A nanobody against a DNA-binding protein from Xanthomonas

The surface that the nanobody covers on this Xanthomonas DNA-binding protein combines a helical patch with two stretches of loop, one near the amino terminus and one, rich in proline, beyond the helices. It presents nonpolar side chains, exposed backbone groups and a few charges.

The target sequence is: MSRKSQMQQFTPRSPQQARQWLEANGMTVSAFARQHGVDRSVVHDLLRGRSQGKYGESHKAAVALGLKAPPNSATQIPTAKSSKG

The starting nanobody sequence is: QVQLVESGGGLVQAGGSLRLSCAASGFLSNVIYMGWYRQAPGKQRELVAAIMPVGGTLYGDSVKGRFTISRGNAKNTVYLQMNSLSVEDTAVYYCARVRLVRTSGSSVELQYYWGQGTQVTVSS

Co-folded model of the target and the binder:
Amino acid sequence: MSRKSQMQQFTPRSPQQARQWLEANGMTVSAFARQHGVDRSVVHDLLRGRSQGKYGESHKAAVALGLKAPPNSATQIPTAKSSKG
Amino acid sequence: QVQLVESGGGLVQAGGSLRLSCAASGFLSNVIYMGWYRQAPGKQRELVAAIMPVGGTLYGDSVKGRFTISRGNAKNTVYLQMNSLSVEDTAVYYCARVRLVRTSGSSVELQYYWGQGTQVTVSS
Repeated sequence: MSRKSQMQQFTPRSPQQARQWLEANGMTVSAFARQHGVDRSVVHDLLRGRSQGKYGESHKAAVALGLKAPPNSATQIPTAKSSKG
Repeated sequence: QVQLVESGGGLVQAGGSLRLSCAASGFLSNVIYMGWYRQAPGKQRELVAAIMPVGGTLYGDSVKGRFTISRGNAKNTVYLQMNSLSVEDTAVYYCARVRLVRTSGSSVELQYYWGQGTQVTVSS
């Protein structure tokens, strides 16, 4: 029986892994938040597991922390597909 | 003035290898990841691999174990080593650099910077 693989499975890092990366690079939550233009409390809640990063700014911050995968399809590019190369 | 230029695409037989390069010109701060997307005719542009400043890499399942994303010594260069290529890998491959921006409405959005793409064609 052949198995067809899923196209877009990613293994997002855990809040613990994201925290470890910040510590390893000497980067504070405040510095990370400032660098990426997101609210410090949003970053803090994500790293503590109190937020799932499902909506709005929280989702964007989660992607920046590696807690959520980058968008699977590039929907920001119009589907016009004018270039066929 | 940010531009991304992909190179390294071409025609290759199944089982072969290619190495794609992406060089960005112009300064771009606050990048949350760089990555490779690909688009086959009639399909959506899909994520192949991403490399993030937080030290992680992510791969699509169809390429895991065969493709490796890496960064060059210059922080604005990214590579994609593609091994064990098959006809299903035929697509235009696009490099992307992605950052967050806060809009005038106080929304935080992803901002994508794309290259023009490089064609990869795998023949059987």

Residues are numbered sequentially along each chain, without an antibody numbering scheme. All structures here are predictions, and every effect on binding is computed from them rather than measured.

At the start, the binder's CDR1 loop lies against target His36, Ala64 and Pro70, CDR2 against Phe10, Trp21 and Gly66, and CDR3 against Glu57, Lys60 and Pro71, while the framework meets both loop stretches. Each variant carries replacements in the binder and is built on, and compared with, the best design so far, called the incumbent.

The Leu58→Phe variant is predicted to bind about as strongly as the incumbent. The ring keeps leucine's contact with target Phe10 and also reaches Pro70, but this added nonpolar contact brings no evident benefit, and the starting design stays.

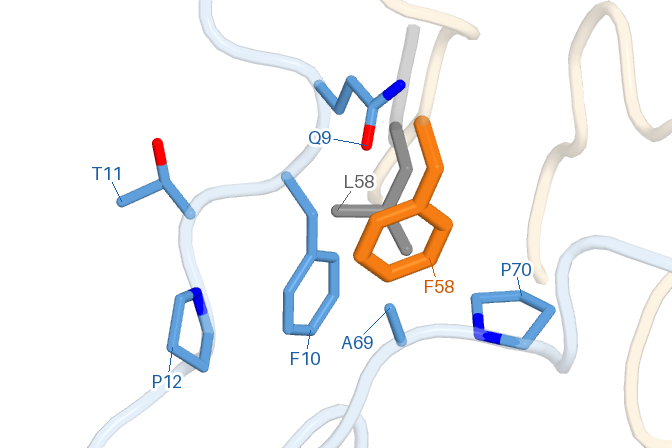
Leu58→Phe beside target Phe10 and Pro70, with the old side chain in gray, the new one in orange and target residues in blue. Dashes in these pictures mark polar contacts in a single prediction; some don't hold up in repeat predictions, and the text doesn't count them.

Given Tyr33→Phe/Pro53→Val, the variant is expected to surpass the incumbent, and it takes over that role. Tyrosine rests on target Pro70, whereas phenylalanine, in a shifted pose, meets Val63 and Pro71 as well. Binder Met52 also moves from target Gly66 to Val63 and Pro70. Losing the hydroxyl plausibly suits this nonpolar patch, and binder residue 53 only grazes target Trp21 in either form, but the two replacements cannot be credited separately.

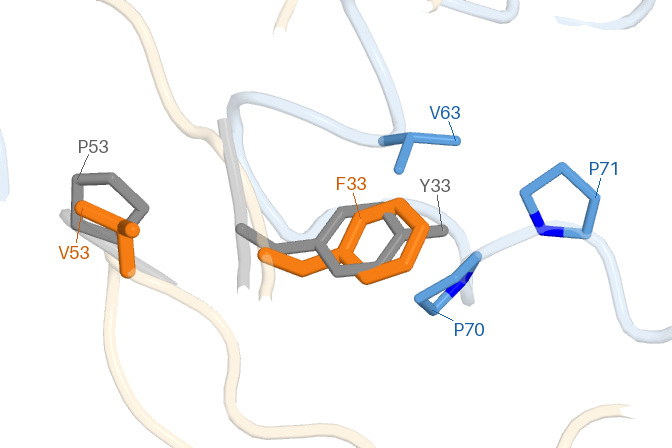
Tyr33→Phe/Pro53→Val with target Val63, Pro70 and Pro71.

For predicted binding, Val54→Met/Tyr59→Leu is detrimental. Binder Val54 sits against target Arg13, Trp21 and Leu65, with backbone hydrogen bonds to the first two. Methionine gives these up and extends to target Leu22 and Phe32, suggesting that it is too long for valine's place. The leucine also loses tyrosine's contact with target Gln8, so either change may be responsible.

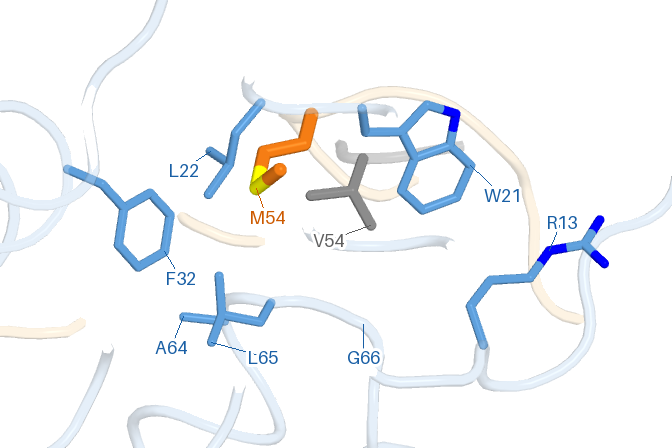
Val54→Met among target Arg13, Trp21, Leu22, Phe32 and Leu65.

The Ile32→Leu/Met52→Gly variant is predicted to bind far less strongly than the incumbent. Beforehand, the isoleucine touches target Ala64 and the methionine spans Phe10, Val63 and Pro70. The variant cannot be placed reliably on the target, so its contacts are unknown. Glycine removes a nonpolar side chain and loosens the backbone, a plausible cause, though the leucine may contribute.

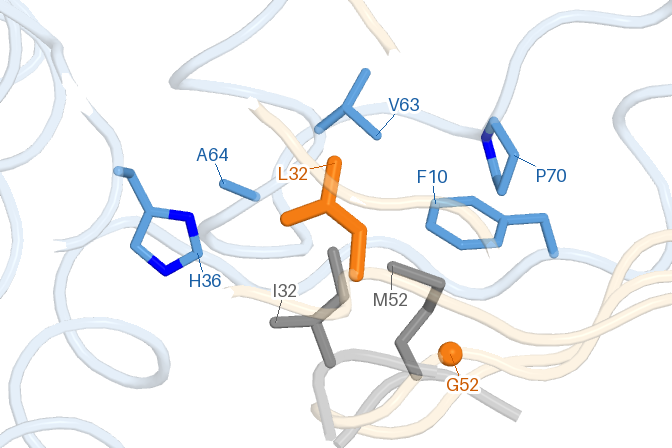
Ile32→Leu/Met52→Gly with target Phe10, Val63, Ala64 and Pro70.

With Ile32→Val/Phe33→Ser, binding is expected to fall far short of the incumbent's. Again no dependable model of the complex emerges. Both side chains shrink, and a small, polar serine is unlikely to cover target Val63, Pro70 and Pro71 as the ring does.

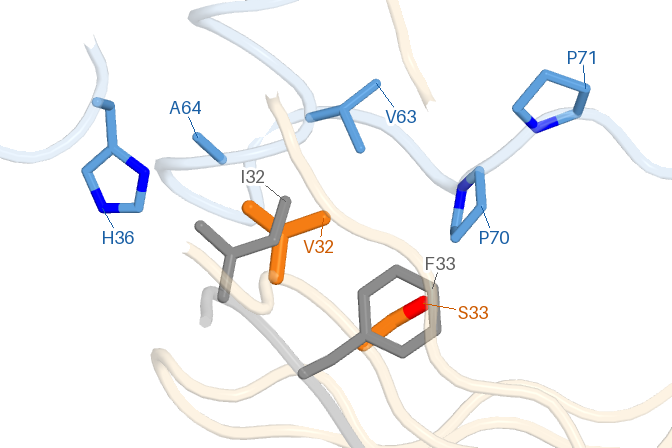
Ile32→Val/Phe33→Ser with target Val63, Ala64, Pro70 and Pro71.

As far as modelled binding goes, Met52→Phe/Glu109→Asp is unfavorable. Phenylalanine retains target Phe10 and Pro70 but loses Val63, and the backbone hydrogen bond between binder Thr57 and target Phe10 disappears. Either acid at binder position 109 only brushes target Lys60. The contacts therefore suggest, without isolating it, that a rigid ring fits less well than flexible methionine.

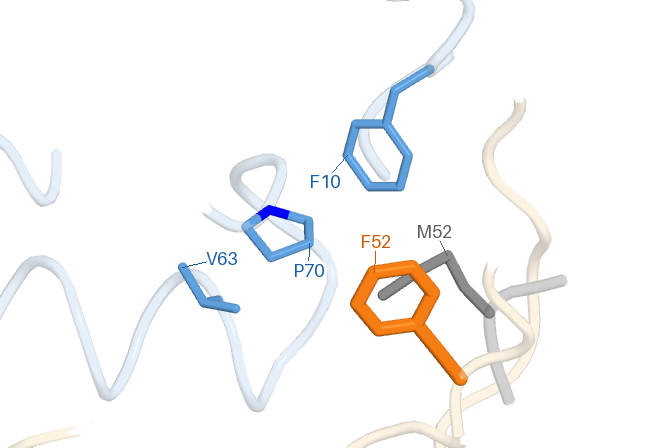
Met52→Phe against target Phe10, Val63 and Pro70.

The Met52→Tyr variant is computed to bind less strongly than the incumbent. The pose shifts, and tyrosine meets target Gly66 in place of Phe10, Val63 and Pro70. Hydrogen bonds from binder Val54 to target Arg13 and from binder Thr57 to target Phe10 are lost too. This lone replacement suggests that a bulky, polar-tipped ring is poorly accommodated in methionine's nonpolar site.

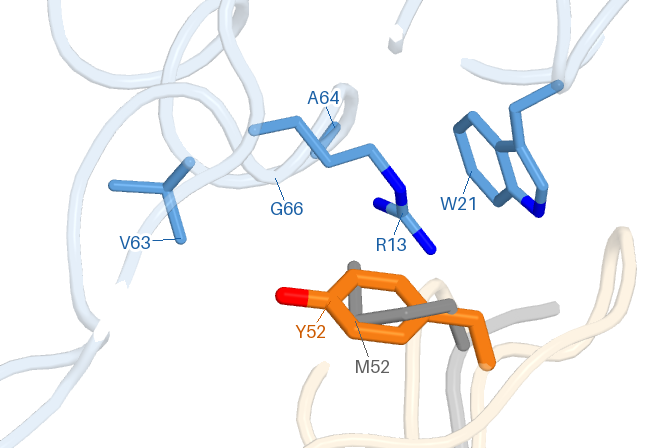
Met52→Tyr near target Val63 and Gly66, with the old binder laid onto the new pose.

Given Tyr59→Gln/Arg102→Trp, the variant is expected to trail the incumbent. The arginine forms a salt bridge with target Glu57 and a hydrogen bond to the backbone of Gly37. Tryptophan makes neither, lying instead along target Gly56, Glu57 and Lys60 in an altered pose. The glutamine gains a backbone hydrogen bond with target Gln9, but the gains apparently fail to repay the lost polar interactions.

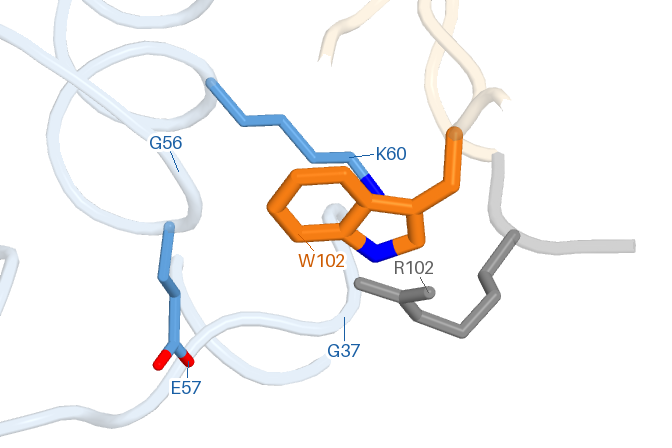
Arg102→Trp near target Gly37, Glu57 and Lys60, with the old binder laid onto the new pose.

For predicted binding, Leu58→Ala is highly beneficial, and this variant becomes the incumbent. Alanine keeps target Phe10 and adds Pro70, while the backbone hydrogen bond between binder Thr57 and target Phe10 gives way to one between binder Tyr59 and target Gln9. Since phenylalanine here also reaches Pro70 without benefit, that contact alone is an unlikely explanation. More probably, a small side chain lets the target's amino-terminal loop settle against the CDR2 backbone.

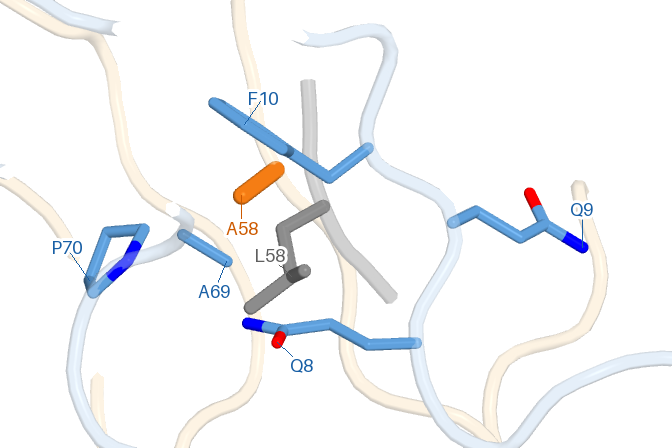
Leu58→Ala beside target Gln9, Phe10 and Pro70.

The Val54→Phe/Ala58→Met variant is predicted to bind much more weakly than the incumbent. Phenylalanine stays on target Trp21 but leaves Leu65 for Asn25 and Met27, and its backbone bonds to Trp21 instead of Arg13. Methionine adds target Gly66, yet the bond between binder Tyr59 and target Gln9 is lost. Both sites may be overfilled.

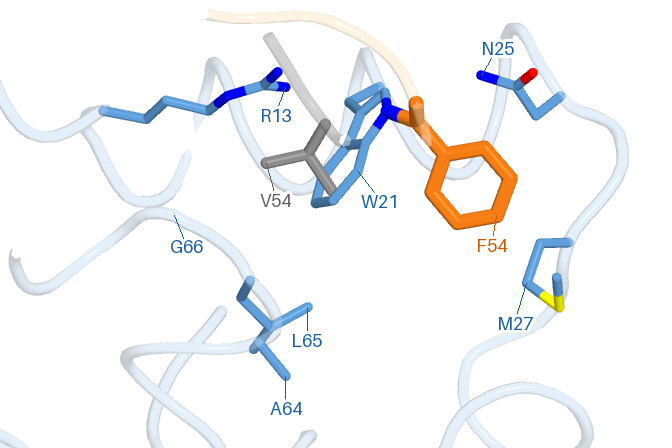
Val54→Phe among target Arg13, Trp21, Asn25, Met27 and Leu65.

With Met52→Tyr, now alongside binder Ala58, the variant is expected to fall far below the incumbent. Tyrosine keeps target Pro70, touches Gly66 and forms a hydrogen bond to the backbone of Lys68, but abandons Phe10 and Val63. Binder Phe33 also loses target Pro71, and binder Tyr59 its bond to target Gln9. A new hydrogen bond seems poor compensation for the disturbed nonpolar fit.

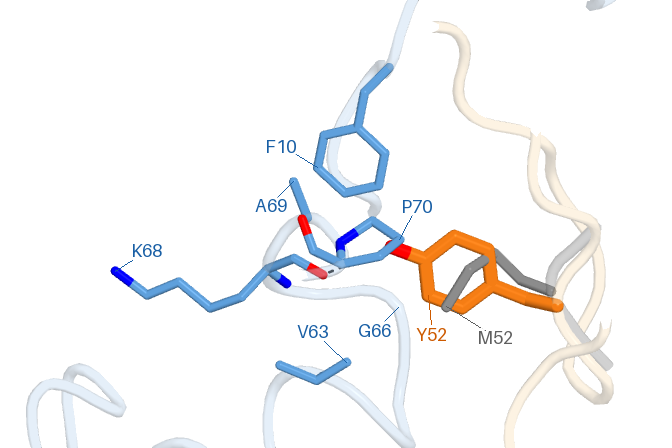
Met52→Tyr with target Phe10, Val63, Gly66, Lys68 and Pro70.

As far as computed binding goes, Val53→Ile is essentially neutral, and valine is retained. Both side chains only skim target Trp21, so the extra carbon presumably has little to rest against.

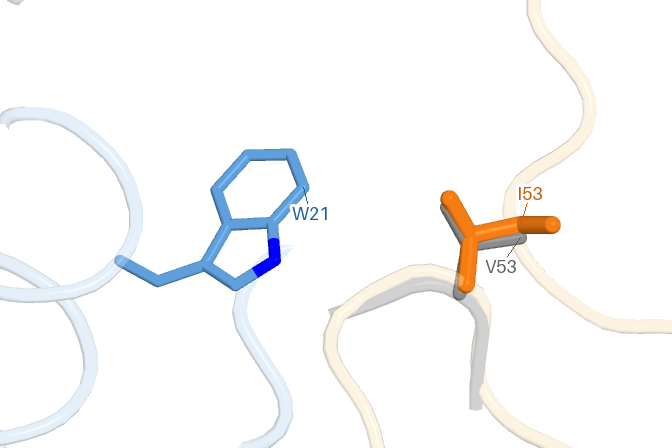
Val53→Ile near target Trp21.

The Ser106→Gly/Leu110→Phe variant is predicted to bind more strongly than the incumbent and succeeds it. Where leucine touches only target Pro71, phenylalanine also covers His59, Lys60 and Val63, linking the helix to the proline-rich loop. Nearby, binder Ile32 gains contact with target His36 as binder Leu100 loses it. The broader ring is the likelier source of the gain, since binder residue 106 makes no lasting contact in either form, but an effect of glycine on loop shape cannot be excluded.

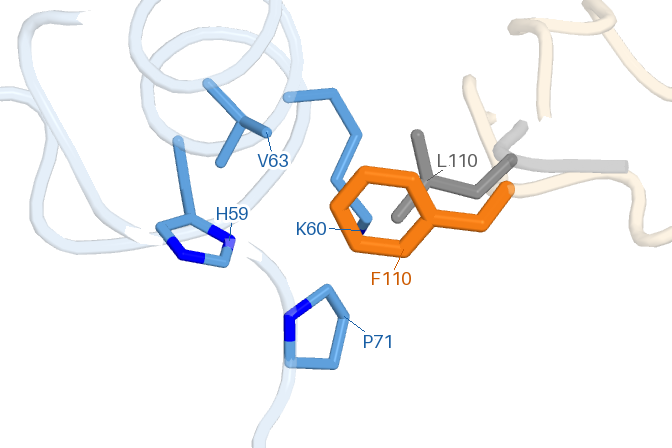
Leu110→Phe against target His59, Lys60, Val63 and Pro71.

Given Ile32→Trp/Gly55→Ala, the variant is expected to bind far less well than the incumbent. Tryptophan keeps target Ala64 but leaves His36 for Val63 and Pro70. Binder Phe33 and Met52 both lose target Val63, and Phe33 loses target Pro71 too, as though the large indole displaces its neighbors. The alanine gains contact with target Phe10 and a backbone hydrogen bond to Arg13, but its own effect is unresolved.

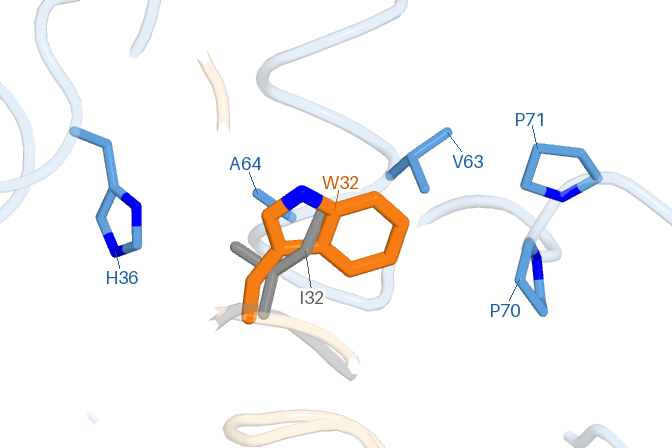
Ile32→Trp with target His36, Val63, Ala64 and Pro70.

For modelled binding, Val54→Phe/Phe110→Leu is detrimental. The new ring touches target Arg13, Trp21 and Gly66, but lacks valine's backbone hydrogen bonds and its contact with Leu65. The leucine keeps target Lys60 and Pro71 while uncovering His59 and Val63. Too much bulk at one site and too little at the other may both contribute.

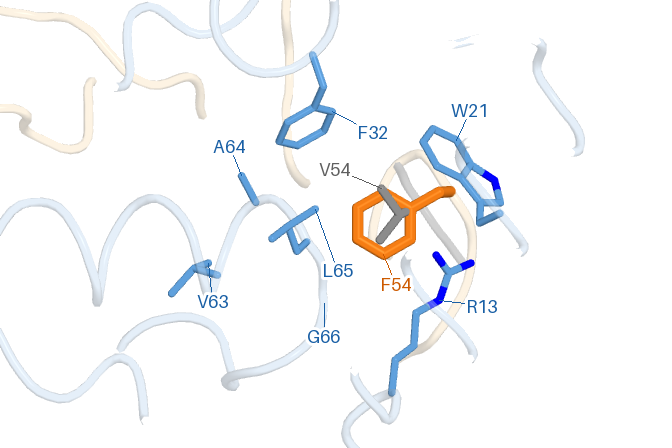
Val54→Phe among target Arg13, Trp21, Leu65 and Gly66.

The Val31→Ile/Gln111→Met variant is predicted to bind about as well as the incumbent, which stays in place. Binder residue 31 remains at the fringe of target His36. Methionine reaches target Ala80, where glutamine has no stable partner, but this contact appears too peripheral to matter much.

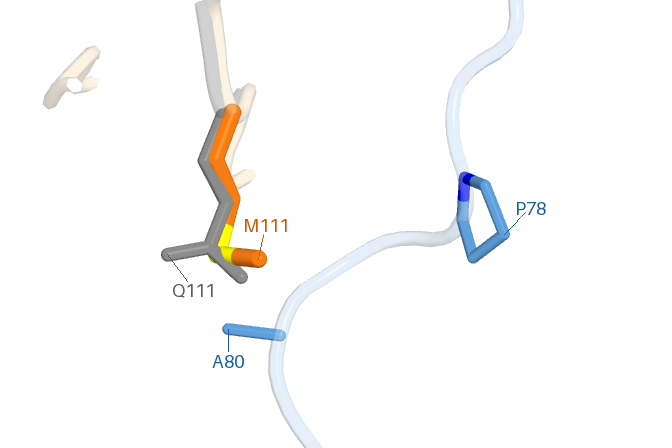
Gln111→Met near target Pro78 and Ala80.

With Ala58→Leu/Tyr112→Asn, the variant is expected to fall short of the incumbent. Leucine loses target Pro70, and the backbone hydrogen bonds from binder Tyr59 and Asp61 to target Gln9 and Met7 disappear, consistent with a larger side chain holding that loop away. Asparagine trades tyrosine's contact with target Ala74 for Pro78, which may also affect the result.

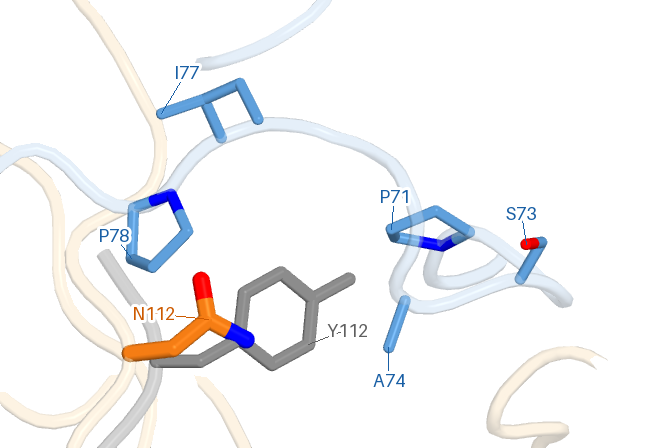
Tyr112→Asn near target Ala74 and Pro78.

As far as predicted binding goes, Ile32→Ser/Val54→Phe is strongly detrimental. Serine keeps target Ala64 but no longer reaches His36. Phenylalanine exchanges target Leu65 for Phe32 and loses the backbone hydrogen bond to Trp21. Both replacements remove a branched aliphatic side chain from the helical patch, and their shares of the loss cannot be separated.

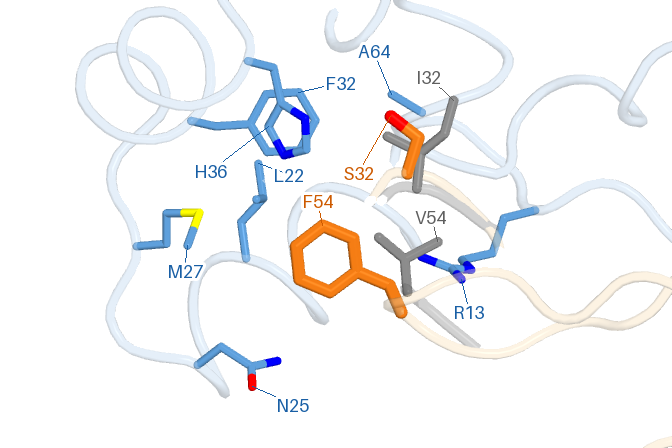
Ile32→Ser/Val54→Phe with target Arg13, Phe32, His36 and Ala64.

The best design of the series carries Tyr33→Phe/Pro53→Val/Leu58→Ala/Ser106→Gly/Leu110→Phe. It is predicted to bind far better than the starting design, and its interface is modelled with confidence.

Its sequence is: QVQLVESGGGLVQAGGSLRLSCAASGFLSNVIFMGWYRQAPGKQRELVAAIMVVGGTAYGDSVKGRFTISRGNAKNTVYLQMNSLSVEDTAVYYCARVRLVRTSGGSVEFQYYWGQGTQVTVSS

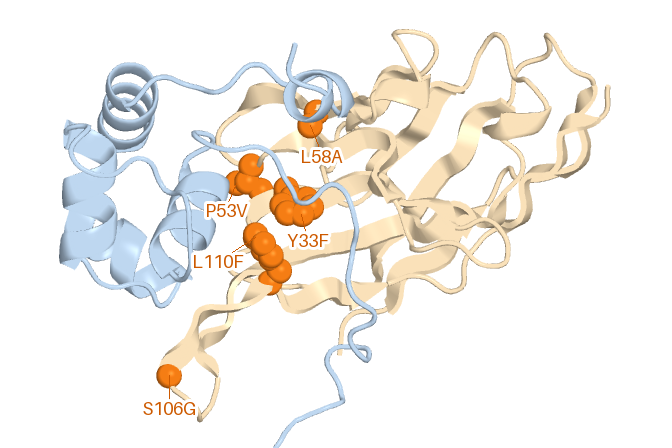
The whole final complex, with the target in pale blue, the binder in pale orange and the side chains that differ from the start as orange spheres.

The predictions favor a binder that covers the nonpolar patch of target Val63, Pro70 and Pro71 with phenylalanines at positions 33 and 110, although each ring enters the design with a second replacement. Beside them, they favor a flexible methionine at 52 that also reaches target Phe10. Alanine at 58 gives the clearest single gain, apparently by making room for backbone pairing with the target's amino-terminal loop. Branched aliphatic side chains appear to suit position 32, against target His36 and Ala64, and position 54, against target Trp21 and Leu65, while arginine at 102 complements target Glu57.

The predictions disfavor aromatic rings at binder position 52 and, on the evidence of paired replacements, larger side chains at 54, tryptophan at 32 or 102, and cutting 32, 33 or 52 down to serine or glycine. Modest nonpolar changes at the peripheral positions 31, 53 and 111 make little difference. On this surface, added bulk is expected to help only where it extends nonpolar coverage and leaves the central side chains and the backbone pairing in place.